# Side-Chain Replacements at the Interface of a Minibinder for a Bacterial Flavodoxin-like Domain

The surface considered here posed a mixed chemical problem. Greasy side chains lay beside charged ones of both signs, and next to them ran a strand whose backbone could still form hydrogen bonds. A binder therefore had to bury nonpolar surface without leaving charges unpaired or polar backbone unsatisfied. The target was a flavodoxin-like domain-containing protein from Bacteria, and the binder was a minibinder of 69 residues.

Target sequence: MRIAIVYAQKQKSPVSEAIKALARGMESMGHRIDLLDAWTDDGVRLPGYEYIVIAAETVSLFGGRLPEALPKVLSNASSLVGKKSAAFLVKTTPWTTKAMTNLMRVMEKEGMFVNWSDIIINSEQAEALGKRIGA

Starting binder sequence: DFESPDYSYRSRIFIDDNGKRKVYMYFRLGDETVDISMPVDLEESEEEIKEFVKEAFERRVKVYKRIQQ

Co-folded model of the target and the binder:
Amino acid sequence: MRIAIVYAQKQKSPVSEAIKALARGMESMGHRIDLLDAWTDDGVRLPGYEYIVIAAETVSLFGGRLPEALPKVLSNASSLVGKKSAAFLVKTTPWTTKAMTNLMRVMEKEGMFVNWSDIIINSEQAEALGKRIGA
Amino acid sequence: DFESPDYSYRSRIFIDDNGKRKVYMYFRLGDETVDISMPVDLEESEEEIKEFVKEAFERRVKVYKRIQQ
Repeated sequence: MRIAIVYAQKQKSPVSEAIKALARGMESMGHRIDLLDAWTDDGVRLPGYEYIVIAAETVSLFGGRLPEALPKVLSNASSLVGKKSAAFLVKTTPWTTKAMTNLMRVMEKEGMFVNWSDIIINSEQAEALGKRIGA
Repeated sequence: DFESPDYSYRSRIFIDDNGKRKVYMYFRLGDETVDISMPVDLEESEEEIKEFVKEAFERRVKVYKRIQQ
């Protein structure tokens, strides 16, 4: 199983330890993982993956706004209709359901089928989540 | 339309052993299932959380039907 993790951090920055731990959890189950930075990746390869994981931060403490790079990278893929996917929020603010709604809507606009959602709070929990994805 | 032989959901709002408030939601969408358990803020009302679940379910139904076309 080839899986892409599209990570959309608050700003262009080195990938966080939590995202790397998520990938390690998935790799421990035999998946091949590519980490794609929403700020720099063009998204052209996304239709070729069997499963897509979105791991997003919010860009503010309130309002649940997502990095603009995320909808842009997803819209640039040729078609993601029916693509099974997971929606994760990283280090969520007090607007959890609003932020998750915003994330789900961005993915659903592209026709992605979100079959898993959760909040990533630390690397240990992220690794455990990775072992359950794709199952 | 939230309930039929092929499309249904259920949810549960609870506080776990550590005092964390959580929502569990389960969607049945034809031959697909969705299981989500996630934390929610203590300040979010039960009504707000239930509306979030209902809206998430309805959006999933639309996506599933679109895939079937």

On the target, Met100, Met104 and Phe113 supplied much of the nonpolar surface. Lys84, Arg105 and Glu108 supplied charge, and the stretch from Trp116 to Ile119 formed the strand. The binder met this surface with its second and third strands, the loop that followed, and its first helix.

Nothing here was measured: the structures, and the effect of each replacement on binding, were both inferred computationally from a structure prediction model. Each mutant was compared with the incumbent, the best design up to that point.

## 1. Arg60Asp

The first mutant carried Arg60Asp, on the binder's helix. Its predicted affinity fell by a large margin, and the starting design remained the incumbent. Arg60 had packed against the target's Met104 and Val114, paired with Glu108 in a salt bridge, and hydrogen-bonded through its side chain to the backbone of Val114. For the mutant, the model offered no binding pose that could be trusted, so no new contacts could be read. A likely reason is charge: aspartate would have set a negative group near the negative Glu108.

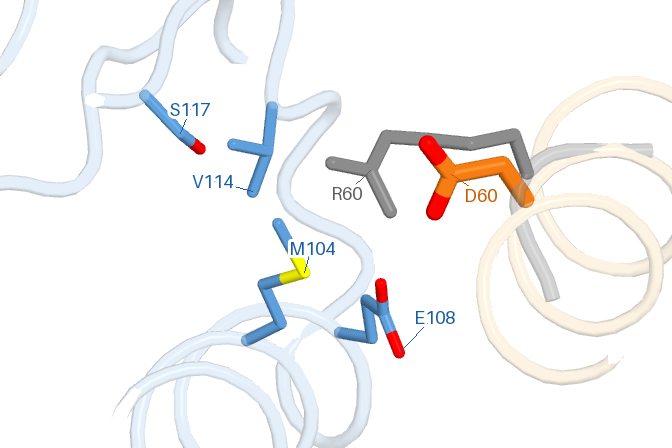
Close-up of Arg60Asp laid onto the earlier design's pose, with the old side chain in gray, the new one in orange, and target residues Met104, Glu108, Val114 and Ser117 in blue. The close-ups each come from a single predicted structure, whose polar contacts are dashed; the discussion ignores those that don't recur across predictions.

## 2. Ile36Asn and Tyr64Met

This mutant combined Ile36Asn, on the third strand, with Tyr64Met, on the helix. It was predicted to bind far more tightly and became the incumbent. Ile36 had packed against the target's Ser117; Asn36 packed against Trp116 and hydrogen-bonded through its side chain to the backbone of Ser117. Tyr64 had only grazed Phe113, whereas Met64 packed firmly against it. Elsewhere, the binder's Asp41 gained a salt bridge with Lys91 and a hydrogen bond to Thr96, and Glu44 came to pack on Trp95, while Ile67 lost its contact with Phe113. A polar side chain probably suited the strand's exposed backbone, but the two replacements were not separated, so neither can be given the credit.

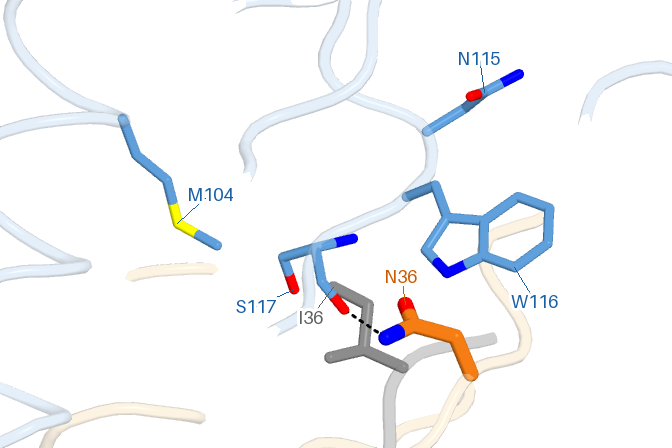
Close-up of Ile36Asn with target residues Met104, Asn115, Trp116 and Ser117.

## 3. Val34Ala

Val34Ala shortened a nonpolar side chain on the third strand. The calculation strongly disfavored it, and the incumbent stood. Val34 had packed against the target's Asn115, which Ala34 hardly reached. Other contacts shifted too: the binder's Glu32 no longer packed on Phe113, and Arg60 lost both its packing on Met104 and its salt bridge with Glu108, although Met38 gained contact with Ile119. The smaller side chain presumably filled too little space.

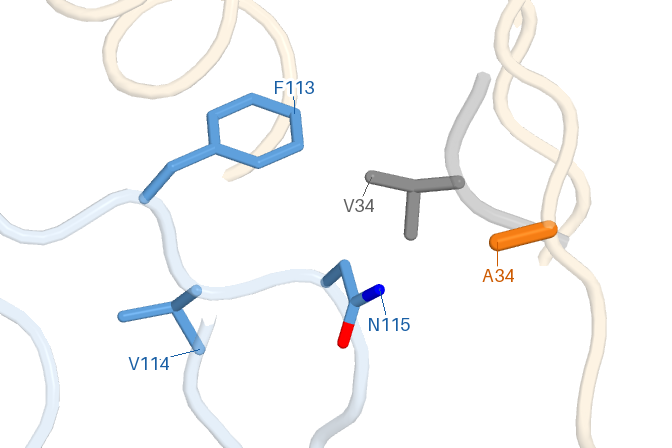
Close-up of Val34Ala with target residues Phe113, Val114 and Asn115.

## 4. Arg59Tyr

In this mutant, Arg59Tyr placed an aromatic residue on the helix. Predicted affinity decreased greatly, and the incumbent was retained. Arg59 had packed on the target's Arg105 and Glu108 and formed a salt bridge with Glu108, despite the like charge of Arg105 nearby. Tyr59 still packed on both and gained a hydrogen bond to Arg105. The binder's Glu55 also gained a salt bridge with Arg105, yet the neighboring Arg60 lost its own bridge to Glu108. The inference is that a neutral tyrosine could not replace the positive charge facing Glu108.

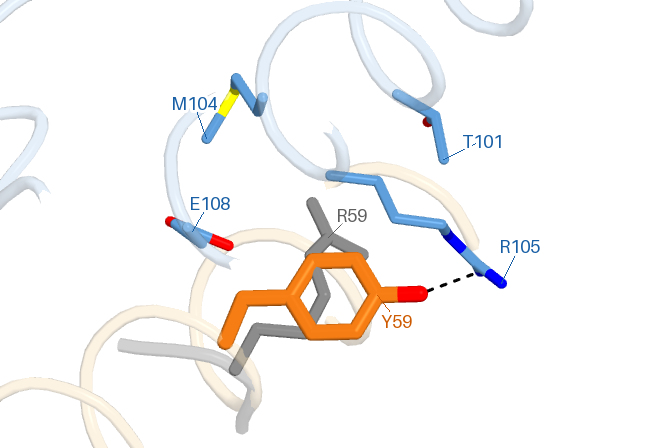
Close-up of Arg59Tyr with target residues Thr101, Met104, Arg105 and Glu108.

## 5. Phe52Leu and Arg66Tyr

Phe52Leu and Arg66Tyr were made together, both on the helix. The pair was predicted to bind much more weakly, so the incumbent was kept. Phe52 had packed against the target's Thr97, Met100 and Met104, and the side chain of Arg66 had hydrogen-bonded to the backbone of Lys109. The mutant had no reliable pose from which to read replacement contacts. Leucine's smaller, non-aromatic side chain may have covered the methionines less well, but the share of each replacement is unknown.

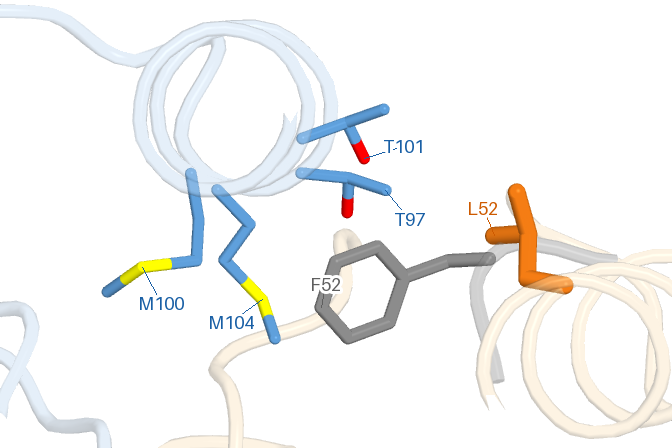
Close-up of Phe52Leu with target residues Thr97, Met100, Thr101 and Met104.

## 6. Glu32Arg and Val63Tyr

Here Glu32Arg, on the third strand, accompanied Val63Tyr, on the helix. The calculation disfavored the combination by a wide margin, leaving the incumbent in place. Glu32 had formed a salt bridge with the target's Lys84 and packed on Phe113, while Val63 had packed on Glu108 and Phe113. Again the prediction gave no dependable arrangement of the complex. Arginine would have brought a positive charge toward the positive Lys84, a plausible source of some of the loss, though the bulkier Tyr63 could also have contributed.

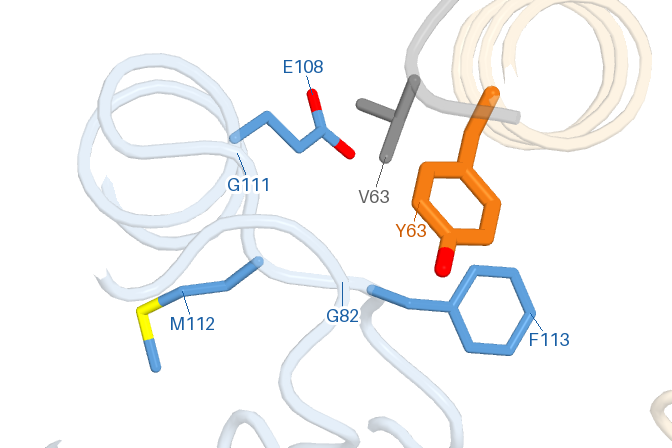
Close-up of Val63Tyr with target residues Gly82, Glu108, Gly111, Met112 and Phe113.

## 7. Glu32Asp

Glu32Asp kept the negative charge on the third strand but shortened the side chain. Predicted affinity fell, plainly though not drastically, and the incumbent was unchanged. Asp32 preserved both contacts made by Glu32, the salt bridge with the target's Lys84 and the packing on Phe113. The listed contacts therefore do not explain the result.

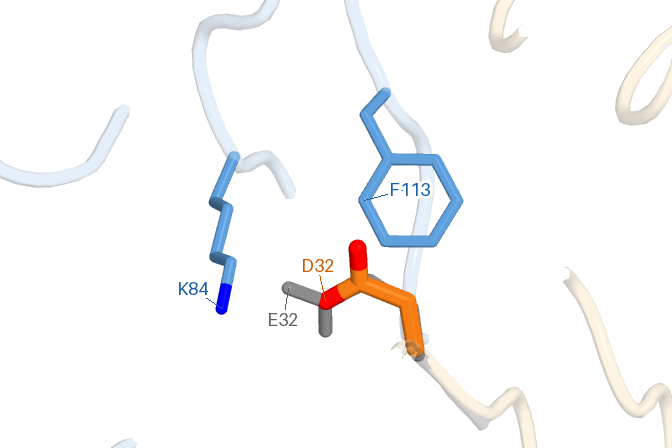
Close-up of Glu32Asp with target residues Lys84 and Phe113.

## 8. Phe52Ile

Phe52Ile tested a branched aliphatic side chain on the helix, with no other change. It was predicted to bind far more weakly than the incumbent, which was carried forward. Where Phe52 had packed on the target's Thr97, Met100 and Met104, Ile52 made only marginal contact with Thr97 and Thr101. The binder's Asp41 gained contacts with Thr96 and Thr97 but lost its salt bridge with Lys91, and Glu32 lost its bridge to Lys84. Isoleucine was probably too small to cover the surface that the aromatic ring had covered.

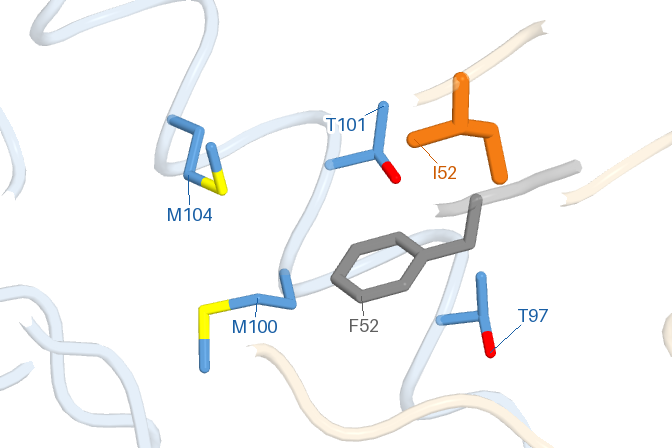
Close-up of Phe52Ile with target residues Thr97, Met100, Thr101 and Met104.

## 9. Asn36Thr and Phe52Gln

Asn36Thr, on the third strand, was paired with Phe52Gln, on the helix. A large drop in predicted affinity followed, and the incumbent held. Asn36 had packed on the target's Trp116 and hydrogen-bonded to the backbone of Ser117; Phe52 had covered Thr97, Met100 and Met104. No confident placement emerged for the mutant. Polar glutamine was a poor match for the two methionines, which may account for part of the fall, but the effect of Thr36 cannot be isolated.

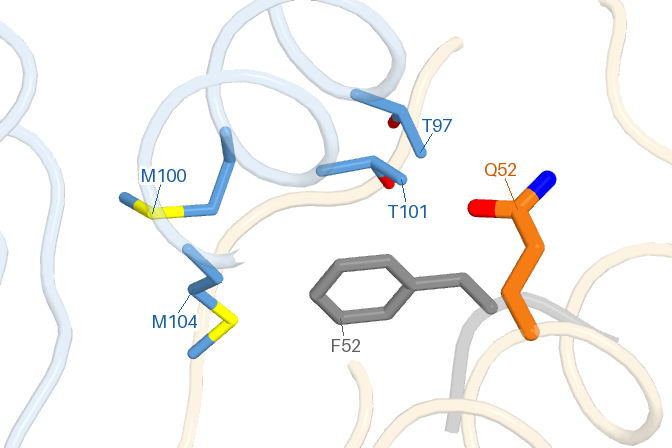
Close-up of Phe52Gln with target residues Thr97, Met100, Thr101 and Met104.

## 10. Pro39Leu

Pro39Leu changed the nonpolar residue near the end of the third strand. The calculation favored it by a clear margin, and the mutant became the new incumbent. Pro39 had packed on the target's Ile119. Leu39 kept that contact, added packing on Ile121, and formed a hydrogen bond from its backbone to Asp118. The binder's Met38 also came to pack on Asp118, and Arg60 exchanged packing on Met104 for packing on Phe113. The gain may have come from leucine's larger nonpolar side chain lying against two isoleucines.

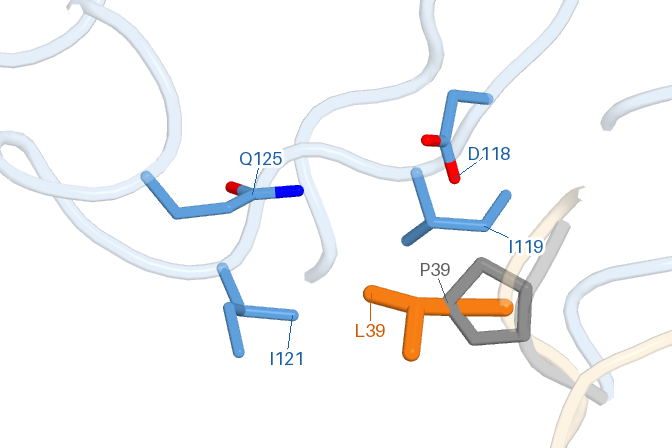
Close-up of Pro39Leu with target residues Asp118, Ile119, Ile121 and Gln125.

## 11. Lys20Ala

Lys20Ala removed a long charged side chain from the second strand. Predicted affinity stayed about the same, and the incumbent was kept. Lys20 had come only marginally close to the target's Ile121, and Ala20 made no lasting contact. The binder's Arg66 also lost its hydrogen bond to the backbone of Lys109, without an evident predicted cost. With so little contact to lose, a neutral result was unsurprising.

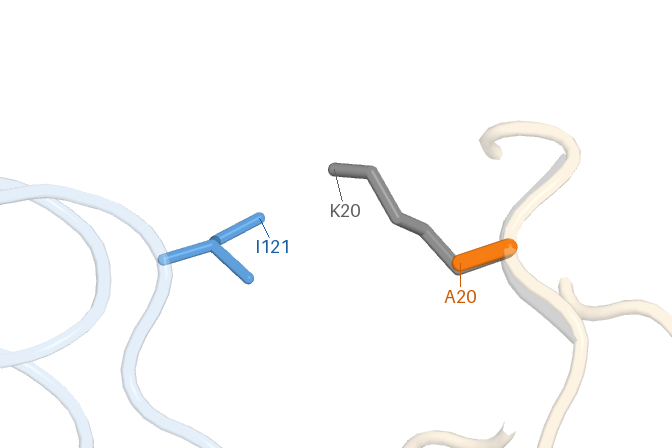
Close-up of Lys20Ala with target residue Ile121.

## 12. Phe52Ser and Val63Phe

This double mutant joined Phe52Ser to Val63Phe, both on the helix. Predicted affinity dropped sharply, and the incumbent survived. Phe52 had by then packed on the target's Thr97, Met100, Thr101 and Met104, and Val63 on Glu108 and Phe113. The model could not place the mutant with confidence. Small, polar serine would have left the methionines largely uncovered, a probable contributor, although Phe63 was never tested alone.

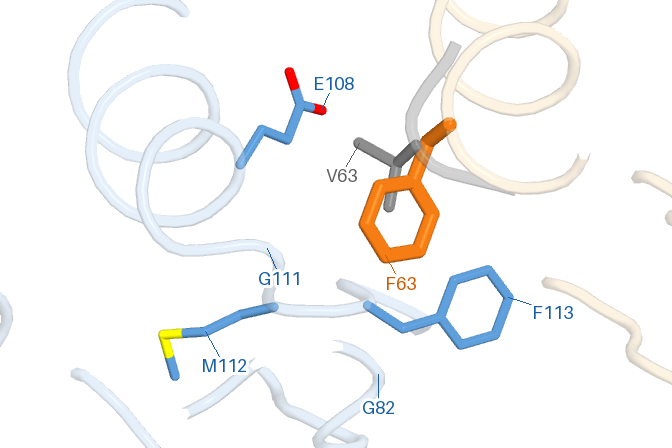
Close-up of Val63Phe with target residues Gly82, Glu108, Gly111, Met112 and Phe113.

## 13. Val40Ser and Arg66Gln

Val40Ser, in the loop after the third strand, was combined with Arg66Gln, on the helix. The pair was heavily disfavored by the calculation, and the incumbent remained. Val40 had scarcely met the target's Thr97. In the mutant the binder adopted a different pose, in which Ser40 hydrogen-bonded to Ser117 through both backbone and side chain and packed on Asp118. Gln66 lacked the earlier hydrogen bond to the backbone of Lys109 and had no stable contact. The new hydrogen bonds did not offset the rest, and the contacts do not show which replacement moved the binder.

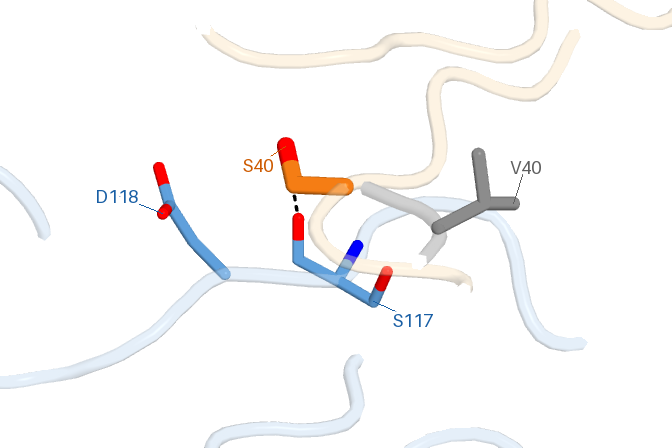
Close-up of Val40Ser, the old binder laid onto the new pose, with target residues Ser117 and Asp118.

## 14. Asn36Phe and Asp41Ile

Asn36Phe, on the third strand, and Asp41Ile, in the loop, were introduced together. The mutant was predicted to bind much less tightly, so the incumbent was retained. Asn36 had packed on the target's Trp116 and bonded to the backbone of Ser117. Asp41 had formed a salt bridge with Lys91, packed on Pro94, and hydrogen-bonded to the backbone of Trp95 and Thr96. In the shifted pose, Phe36 made a backbone hydrogen bond to Asn115, and Ile41 held no lasting contact. Isoleucine could not pair with Lys91, a likely but unisolated part of the loss.

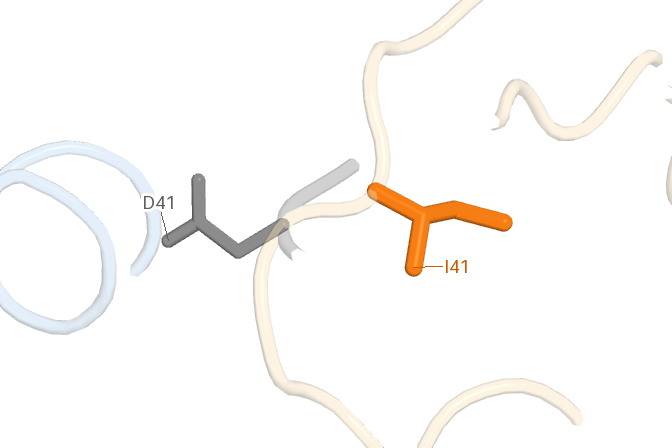
Close-up of Asp41Ile, the old binder laid onto the new pose, with no target residue close enough to be drawn.

## 15. Arg60Leu

Arg60Leu put a neutral, nonpolar side chain on the helix. Predicted affinity decreased plainly, and the incumbent was not displaced. Arg60 had formed a salt bridge with the target's Glu108, packed on Phe113 and Val114, and hydrogen-bonded to the backbone of Val114. Leu60 kept only the packing on Phe113. The loss of positive charge opposite Glu108 offers a reasonable explanation, and one consistent with the larger fall for aspartate.

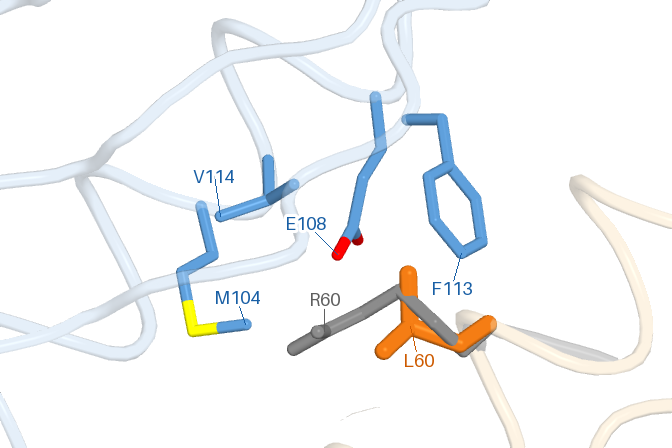
Close-up of Arg60Leu with target residues Met104, Glu108, Phe113 and Val114.

## 16. Met38His and Asp41Phe

Met38His, on the third strand, was joined by Asp41Phe, in the loop. Predicted affinity fell steeply, and the incumbent stood. Met38 had packed on the target's Met100, Ser117 and Asp118, while Asp41 had made its contacts with Lys91, Pro94, Trp95 and Thr96. The binder settled in another pose: His38 formed backbone-to-backbone hydrogen bonds with Asn115 and Ser117 and packed on Trp116, and Phe41 packed on Met104. Phenylalanine, like isoleucine before it, had no charge to offer Lys91, but His38 may have mattered as well.

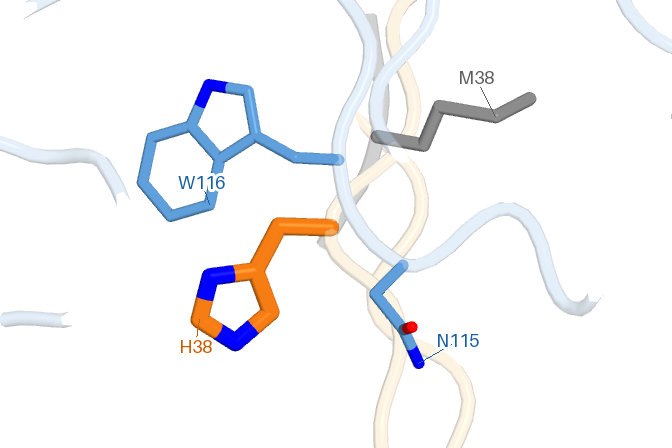
Close-up of Met38His, the old binder laid onto the new pose, with target residues Asn115 and Trp116.

## 17. Glu32Ile and Val63Ile

Glu32Ile, on the third strand, was coupled with Val63Ile, on the helix. The mutant was predicted to bind more weakly, by a plain margin, and did not replace the incumbent. Glu32 had bridged to the target's Lys84 and packed on Phe113, whereas Ile32 had no steady contact. Ile63 kept Val63's packing on Glu108 and Phe113 and added Gly111. The lost charge opposite Lys84 probably contributed, though the pair was not separated.

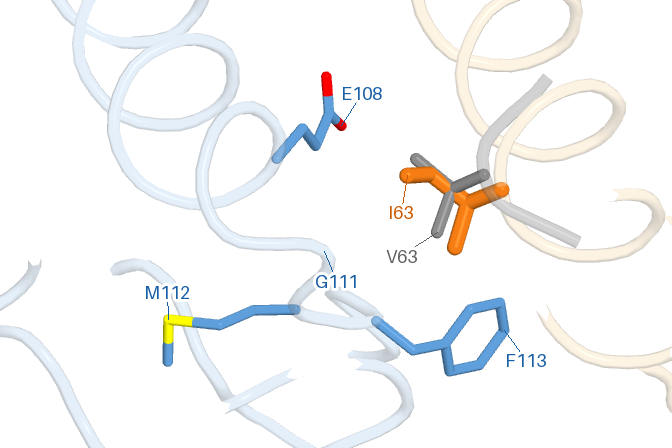
Close-up of Val63Ile with target residues Glu108, Gly111, Met112 and Phe113.

## The final design

The best design overall was the incumbent set by Pro39Leu. It differed from the start by Ile36Asn, Pro39Leu and Tyr64Met, and its predicted affinity was far higher.

Final binder sequence: DFESPDYSYRSRIFIDDNGKRKVYMYFRLGDETVDNSMLVDLEESEEEIKEFVKEAFERRVKVMKRIQQ

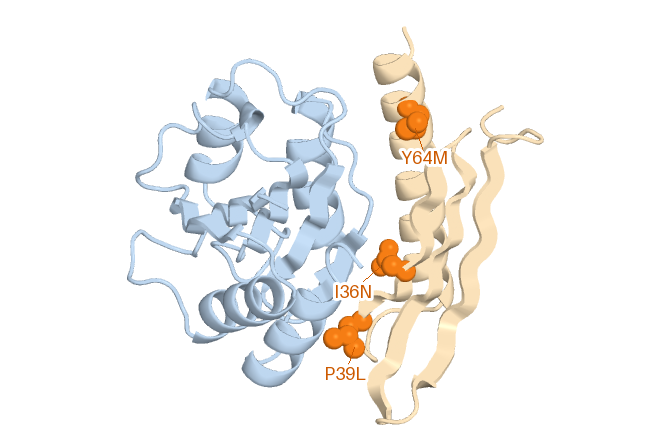
The whole final complex, with the target in pale blue, the binder in pale orange, and the side chains that differ from the start shown as orange spheres.

## What this target wants from a binder

The predictions favored a large aromatic side chain at binder position 52, over the target's Met100 and Met104. Isoleucine alone cost much there, and leucine, glutamine and serine all appeared in much weaker mutants, though never alone. Valine was favored over alanine at position 34, and leucine over proline at position 39, near Ile119 and Ile121.

Charge had to match. Arginine was favored at positions 59 and 60, facing Glu108; at position 60 a neutral side chain was disfavored and a negative one more so. Glutamate was favored at position 32, opposite Lys84. Even aspartate was worse there, for reasons the contacts did not reveal, while arginine and isoleucine were tested only beside changes at position 63.

Other lessons were less certain. Asparagine at position 36 and methionine at position 64 arrived together in a much improved design; threonine and phenylalanine at position 36 later fared poorly, each with a partner. Aspartate at position 41, near Lys91, was likewise supported only by double mutants, as were methionine at position 38 and valine at position 63. Position 20 appeared tolerant. The predictions thus advise against shrinking the nonpolar contacts at positions 34 and 52, placing like charges together, or counting new hydrogen bonds as a gain when the binder has shifted its pose.